A phenylalanine on a loop, next to a proline, offers a binder a greasy foothold on 2-amino-4-hydroxy-6-hydroxymethyldihydropteridine diphosphokinase, a folate biosynthesis enzyme, here from Veillonellaceae. Our binder is a 115-residue nanobody. Every structure and outcome below is a prediction, with no binding measurement behind it.

Target sequence: MKYFISIGSNEGPSEEIMGAALHKLSLMPFLSISKVSSLYKTPPWGKTDQAEFLNAVIEADWQGTPEELMRLLLDTENSFGRKRMMRWGPRTLDLDLLYGENVEKQTEFLKLPHPFFWERLFVLVPFAEIMPYFIFKGQDIQSRIRELGGGREIVKQEITGKGEYLWQTK

Starting nanobody: QVQLQESGGGLVQAGGSLRLSCAVSGITVSTAFMYWYRQAPGKQRELVAIITFSGRAGYADSAKGRFTISRDNTKNTVYLQMDNLKPEDTAVYYCNAGRGVGEYWGQGTQVTVSS

In silico complex, binder last:
Amino acid sequence: MKYFISIGSNEGPSEEIMGAALHKLSLMPFLSISKVSSLYKTPPWGKTDQAEFLNAVIEADWQGTPEELMRLLLDTENSFGRKRMMRWGPRTLDLDLLYGENVEKQTEFLKLPHPFFWERLFVLVPFAEIMPYFIFKGQDIQSRIRELGGGREIVKQEITGKGEYLWQTK
Amino acid sequence: QVQLQESGGGLVQAGGSLRLSCAVSGITVSTAFMYWYRQAPGKQRELVAIITFSGRAGYADSAKGRFTISRDNTKNTVYLQMDNLKPEDTAVYYCNAGRGVGEYWGQGTQVTVSS
Repeated sequence: MKYFISIGSNEGPSEEIMGAALHKLSLMPFLSISKVSSLYKTPPWGKTDQAEFLNAVIEADWQGTPEELMRLLLDTENSFGRKRMMRWGPRTLDLDLLYGENVEKQTEFLKLPHPFFWERLFVLVPFAEIMPYFIFKGQDIQSRIRELGGGREIVKQEITGKGEYLWQTK
Repeated sequence: QVQLQESGGGLVQAGGSLRLSCAVSGITVSTAFMYWYRQAPGKQRELVAIITFSGRAGYADSAKGRFTISRDNTKNTVYLQMDNLKPEDTAVYYCNAGRGVGEYWGQGTQVTVSS
């Protein structure tokens, strides 16, 4: 079953953290990563005291239940020191389950498609890189991106040094 | 308070077998993903096996066909049966439990495989 996962970071050496997370996921049983977007930088939304976010989207095959995939993602976040000192503070690593082919869940534990998946340019722009012809509820993703303002503020990053090295699959 | 205690390590000849145990208190093993990791000297900690909360077992390539993860819900214990051991399996083996209760690790159990 194909799933789409958002990966993001806004604290610490974000590029290295995201690369390490991708590598860790690539070694997990039942999970096979098939597509990886570039890294994108998103400006701070409405706050000047927060760092810019790095975001990417991956496509993966998962052979377990959607709930088990959600658990794996949460465990992976925790392994990168996700300890909440503040409810709305910066996060070292965020992994969000966005969409699953022929999968729909509306439970307290898991909402799939993600409730804001189709509303957020910082998700849709990297998603469109790996799925340029994706259609959701009769609308193509390129049209949705234009409708939401085009996403010019979401800038593809040139990966340098260790970040580029970790981001490439081996 | 969550505690994990590994046991069952030791010295074994290549081709031999060992069974590792991870006794867990403070959480119910069937409500979490349980992991076995290993770390050889000078190397990064690597995944060996996973058992999901539905009881599905998964393995790293280095462990497939030789290792078996299982759990006993009545004893709240996770096992790693290691067969056909090789010198490259020499490492400290760690049990790990994830999400919902933080990230918890045992102290590890040494496995040494002689040629």

Residues are numbered sequentially along each chain, without an antibody numbering scheme. The target's phenylalanine is F30, and the site also takes in P29, W62, Q63 and a helical face bearing E68, R71, L72, D75 and N78. Each design mutates the best design so far, initially the starting nanobody, and is compared with it.

What happens with Y35->N in CDR1 and S54->R in CDR2?

Prediction: The design is a much poorer predicted binder. Y35 packs against and hydrogen-bonds to the target's D75, while S54 hydrogen-bonds to the target's E68 through both backbone and side chain. The variant has no reliable bound structure. Asparagine may be too short, or arginine too bulky despite its complementary charge.

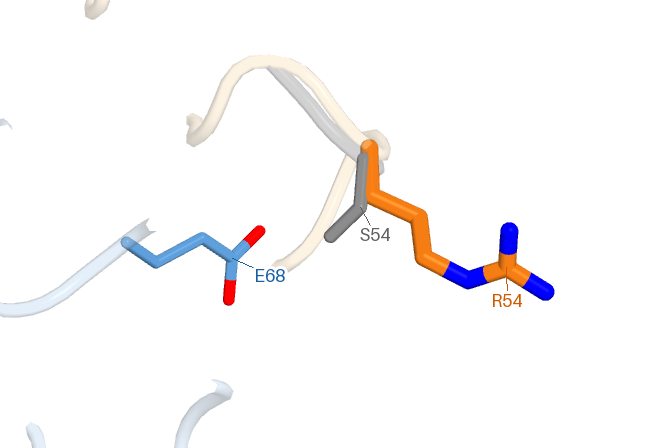
S54->R near the target's E68, with the variant laid onto the earlier pose: old side chain gray, new one orange, target residues blue. Only one of the repeated predictions is pictured each time, with dashes for its possible hydrogen bonds; a bond that most other predictions lack is treated as absent in the text.

How about F53->R and Y59->D, both in CDR2?

Prediction: This pair comes out far behind in the prediction. F53 lies against the target's E68 and R71, and Y59 only grazes the target's P29. Afterwards the nanobody cannot be placed with confidence. An arginine beside R71 could be repelled, though the aspartate may also contribute.

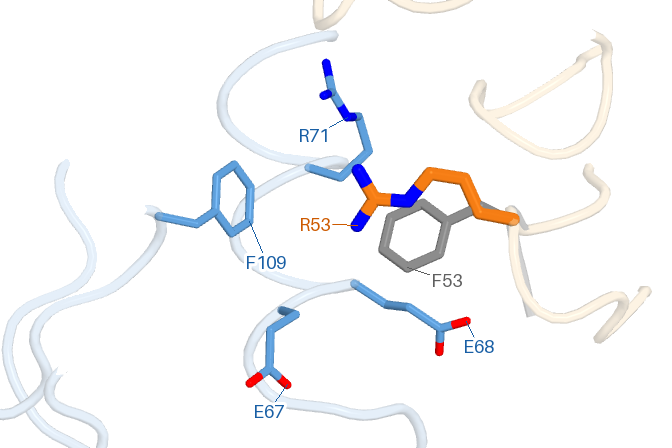
F53->R, overlaid on the earlier pose, with the target's E67, E68, R71 and F109.

What do T28->S in CDR1 and R99->Y in CDR3 do?

Prediction: They make a much better predicted binder, and both are carried forward. Position 28 has no consistent target contact either way. R99 makes backbone hydrogen bonds to the target's R71 and D75, which Y99 merely brushes, while the nanobody's E103 gains packing on the target's N78. Removing a positive charge near R71 might help, but the contacts do not explain so large a gain.

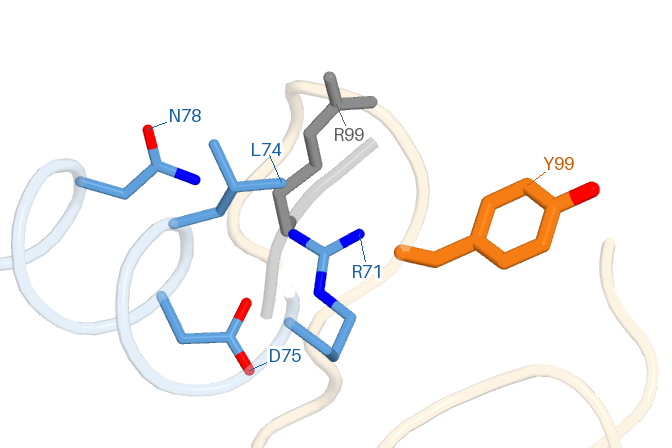
R99->Y with the target's R71, L74, D75 and N78.

How does CDR3 respond to G100->W and E103->D?

Prediction: The design falls far behind in the prediction. Position 100 keeps its backbone hydrogen bond to the target's R71, and position 103 still packs on the target's N78, so the contacts offer no explanation. Tryptophan might restrict a loop shape that glycine allows.

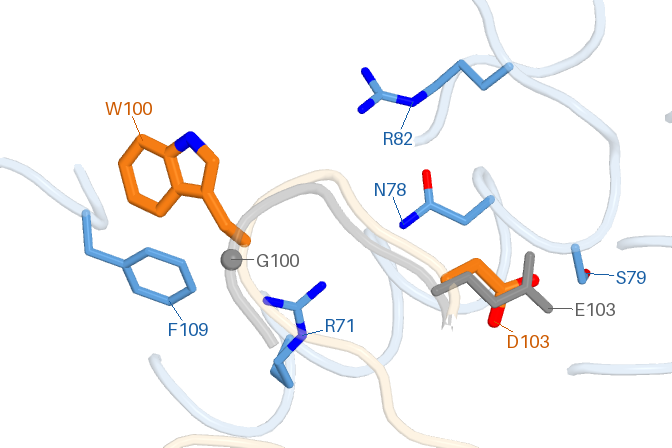
G100->W and E103->D with the target's R71, N78, S79, R82 and F109.

What about Y35->L in CDR1 with R56->N in CDR2?

Prediction: The result is a far poorer predicted binder. Y35 normally holds the target's D75, and R56 lies on the target's F30 while hydrogen-bonding to the backbone of its Q63. No dependable pose remains. Leucine has no hydroxyl to offer, and asparagine lacks arginine's reach, so either could be responsible.

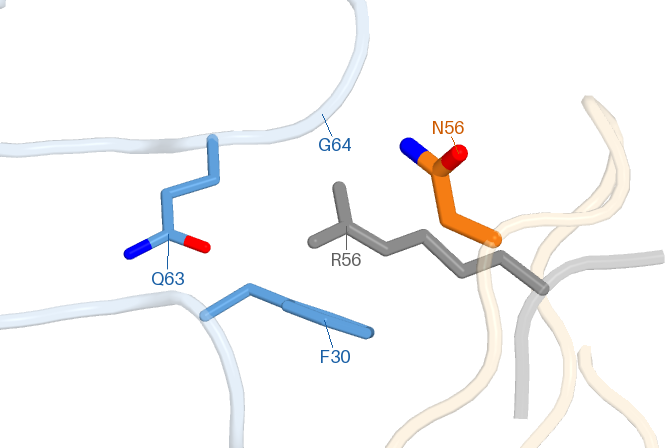
R56->N with the target's F30, Q63 and G64.

What follows from F33->L in CDR1 and F53->V in CDR2?

Prediction: This design comes out far behind in the prediction. L33 still packs on the target's E68, R71 and L72. V53 keeps the packing and backbone hydrogen bond to E68 but loses R71. The nanobody's G100 also loses its hydrogen bond to R71, although its Y35 gains packing on L72. The smaller side chains may leave R71 less well supported.

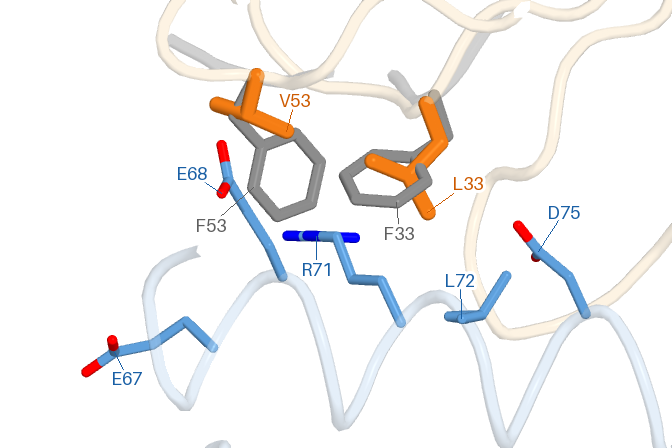
F33->L and F53->V with the target's E67, E68, R71, L72 and D75.

What if Y35->N is paired with G102->P in CDR3?

Prediction: Together they give a much poorer predicted binder. Y35 bonds to the target's D75 and G102 lightly touches its N78, whereas the variant has no trustworthy placement. Proline could distort the loop, but the loss of tyrosine is a common thread with earlier designs.

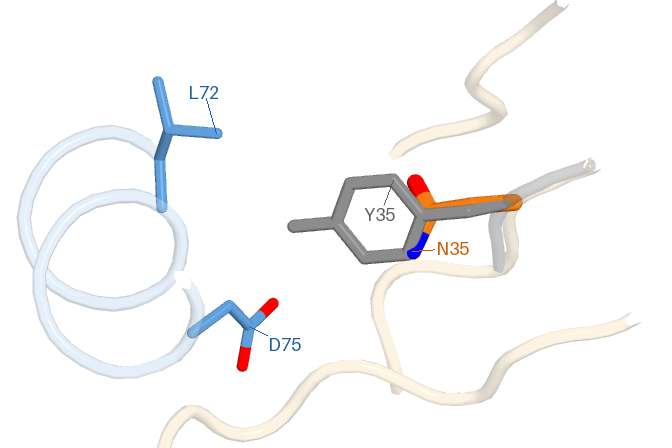
Y35->N, overlaid on the earlier pose, with the target's L72 and D75.

What does one added methyl group do, with G98->A in CDR3?

Prediction: It puts the design far behind in the prediction. G98 just skims the target's R71 and D75. A98 packs on D75, but the nanobody's E103 loses its packing on the target's N78. The methyl probably nudges the loop out of position, so a new contact need not be a gain.

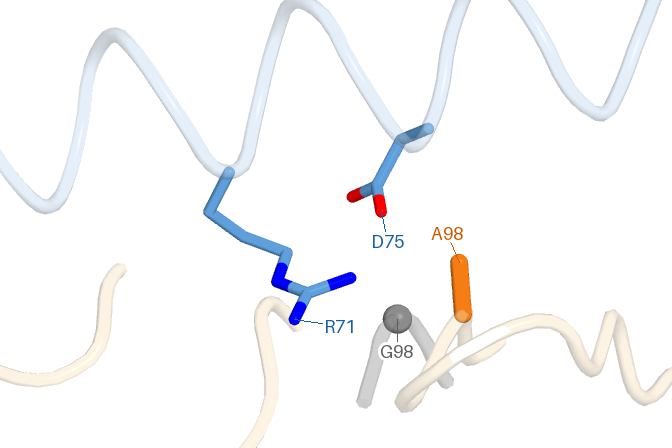
G98->A with the target's R71 and D75.

And G98->A together with F33->R in CDR1?

Prediction: This too is a far poorer predicted binder. F33's packing on the target's E68, R71 and L72, and G98's light contacts, give way to an uncertain pose. A98 alone keeps a defined pose, which suggests that a charge beside L72 and R71 adds to the damage.

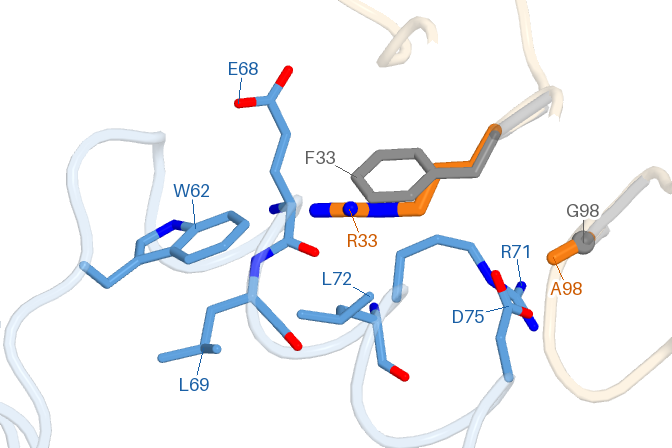
F33->R and G98->A, overlaid on the earlier pose, with the target's W62, E68, L69, R71, L72 and D75.

How do I50->V and G58->S in CDR2 fare?

Prediction: They come out far behind in the prediction. I50 rests on the target's P29, with G58 at the edge of P29 and F30. Modest as the mutations are, no convincing complex emerges. Valine may leave a gap, or serine may crowd the target's loop.

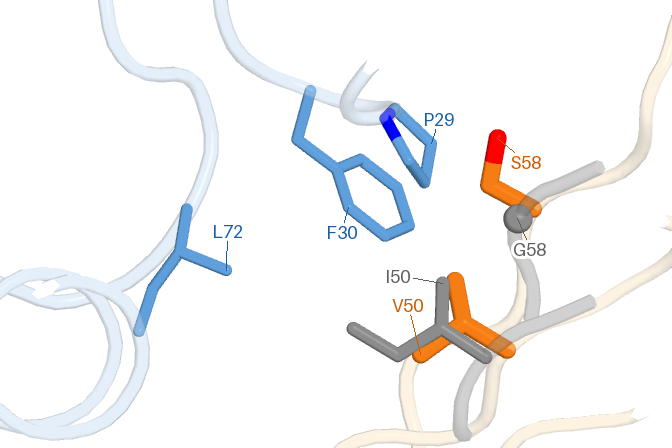
I50->V and G58->S with the target's P29, F30 and L72.

What does R56->W in CDR2 do by itself?

Prediction: It yields a much poorer predicted binder. R56 both covers the target's F30 and bonds to the backbone of its Q63, while the tryptophan variant has no settled pose. Rings can stack on phenylalanine, but this spot seems to need arginine's flexible length and hydrogen-bonding tip.

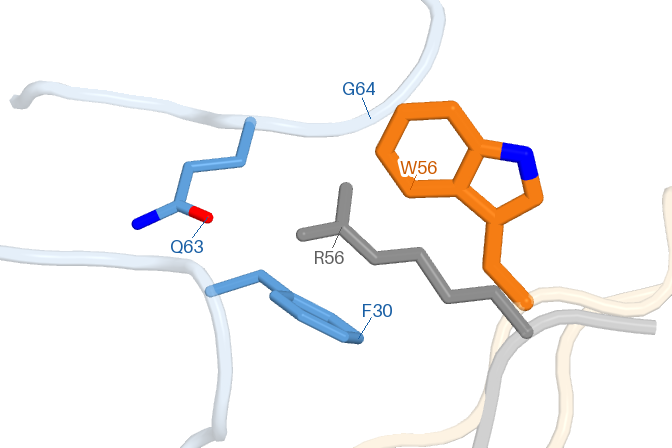
R56->W with the target's F30, Q63 and G64.

And Y35->V in CDR1 by itself?

Prediction: The design lands far behind in the prediction. Without tyrosine's packing and hydrogen bond to the target's D75, the pose becomes unreliable. This isolates position 35. Valine, leucine and asparagine all presumably fail to deliver a hydrogen-bond donor as far as tyrosine can.

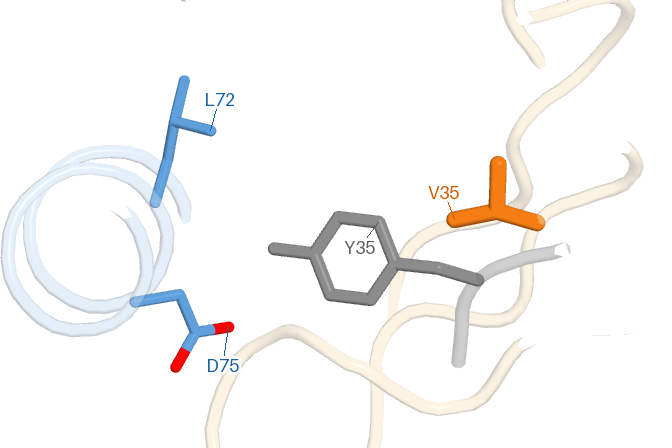
Y35->V with the target's L72 and D75.

What comes of T52->L in CDR2?

Prediction: It gives a better predicted binder and is carried forward. T52 packs on the target's F30 and hydrogen-bonds to its E68. L52 gives up that bond but packs on F30, W62 and E68. Filling the space by these aromatic rings appears to be worth more, perhaps because the nanobody's S54 still provides hydrogen bonds to E68.

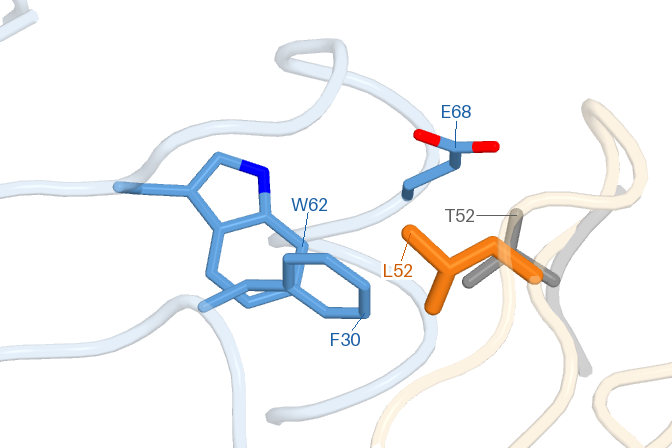
T52->L with the target's F30, W62 and E68.

What about Y99->R and E103->D in CDR3?

Prediction: The pair makes a poorer predicted binder. Like tyrosine, the restored arginine only brushes the target's R71 and D75. D103 trades packing on the target's N78 for glancing contact with N78 and S79. The nanobody's G100 loses its hydrogen bond to R71, though its L47 gains packing on the target's M28. CDR3 seems to sit less snugly, and either mutation could be the cause.

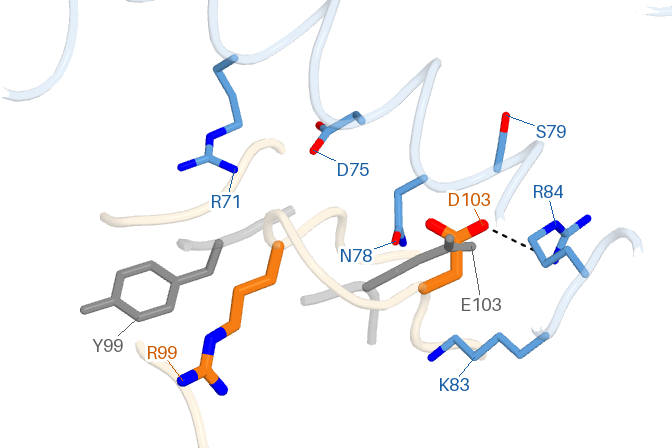
Y99->R and E103->D with the target's R71, D75, N78, S79, K83 and R84.

How do G58->L in CDR2 and G100->N in CDR3 turn out?

Prediction: They come out far behind in the prediction. G58 borders the target's P29 and F30, and G100's backbone bonds to the target's R71. The variant has no credible pose. Either position may lack room for a side chain, but neither is tested alone.

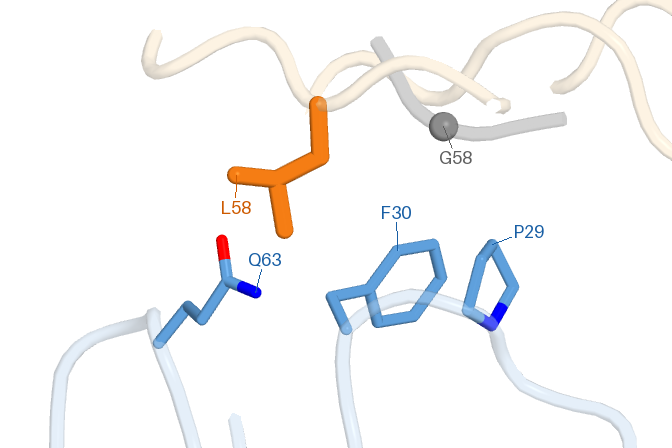
G58->L with the target's P29, F30 and Q63.

The best design overall carries T28->S, R99->Y and T52->L. It is a much better predicted binder than the starting nanobody, with a confidently modelled interface.

Final sequence: QVQLQESGGGLVQAGGSLRLSCAVSGISVSTAFMYWYRQAPGKQRELVAIILFSGRAGYADSAKGRFTISRDNTKNTVYLQMDNLKPEDTAVYYCNAGYGVGEYWGQGTQVTVSS

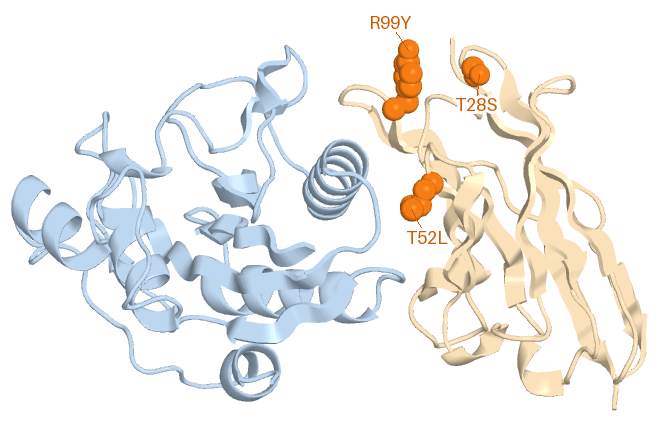
The whole final complex, with the target pale blue, the nanobody pale orange and side chains that differ from the start as orange spheres.

So what does this target want? Around its P29, F30 and W62, the predictions favor nonpolar packing, supplied by the nanobody's L47, I50 and especially leucine at 52. They also favor arginine at 56, lying across F30 and reaching the backbone of Q63.

Along the target's helix, they favor tyrosine at nanobody position 35 for D75. With less certainty, since these were only changed in pairs, they favor phenylalanines at 33 and 53 against E68 and R71, and a small hydrogen-bonding serine at 54 for E68. In CDR3, the favored combination is G98, Y99, G100 and E103, with G100's backbone holding the target's R71 and E103 resting on its N78. The nanobody's V101 backbone also bonds to N78, and its framework Y37 to the target's K24, though neither is mutated here.

The predictions argue against shortening Y35, replacing R56 with tryptophan or adding even a methyl at 98. More tentatively, they discourage swapping the phenylalanines for smaller or positively charged residues and adding side chains at glycines 58, 100 and 102.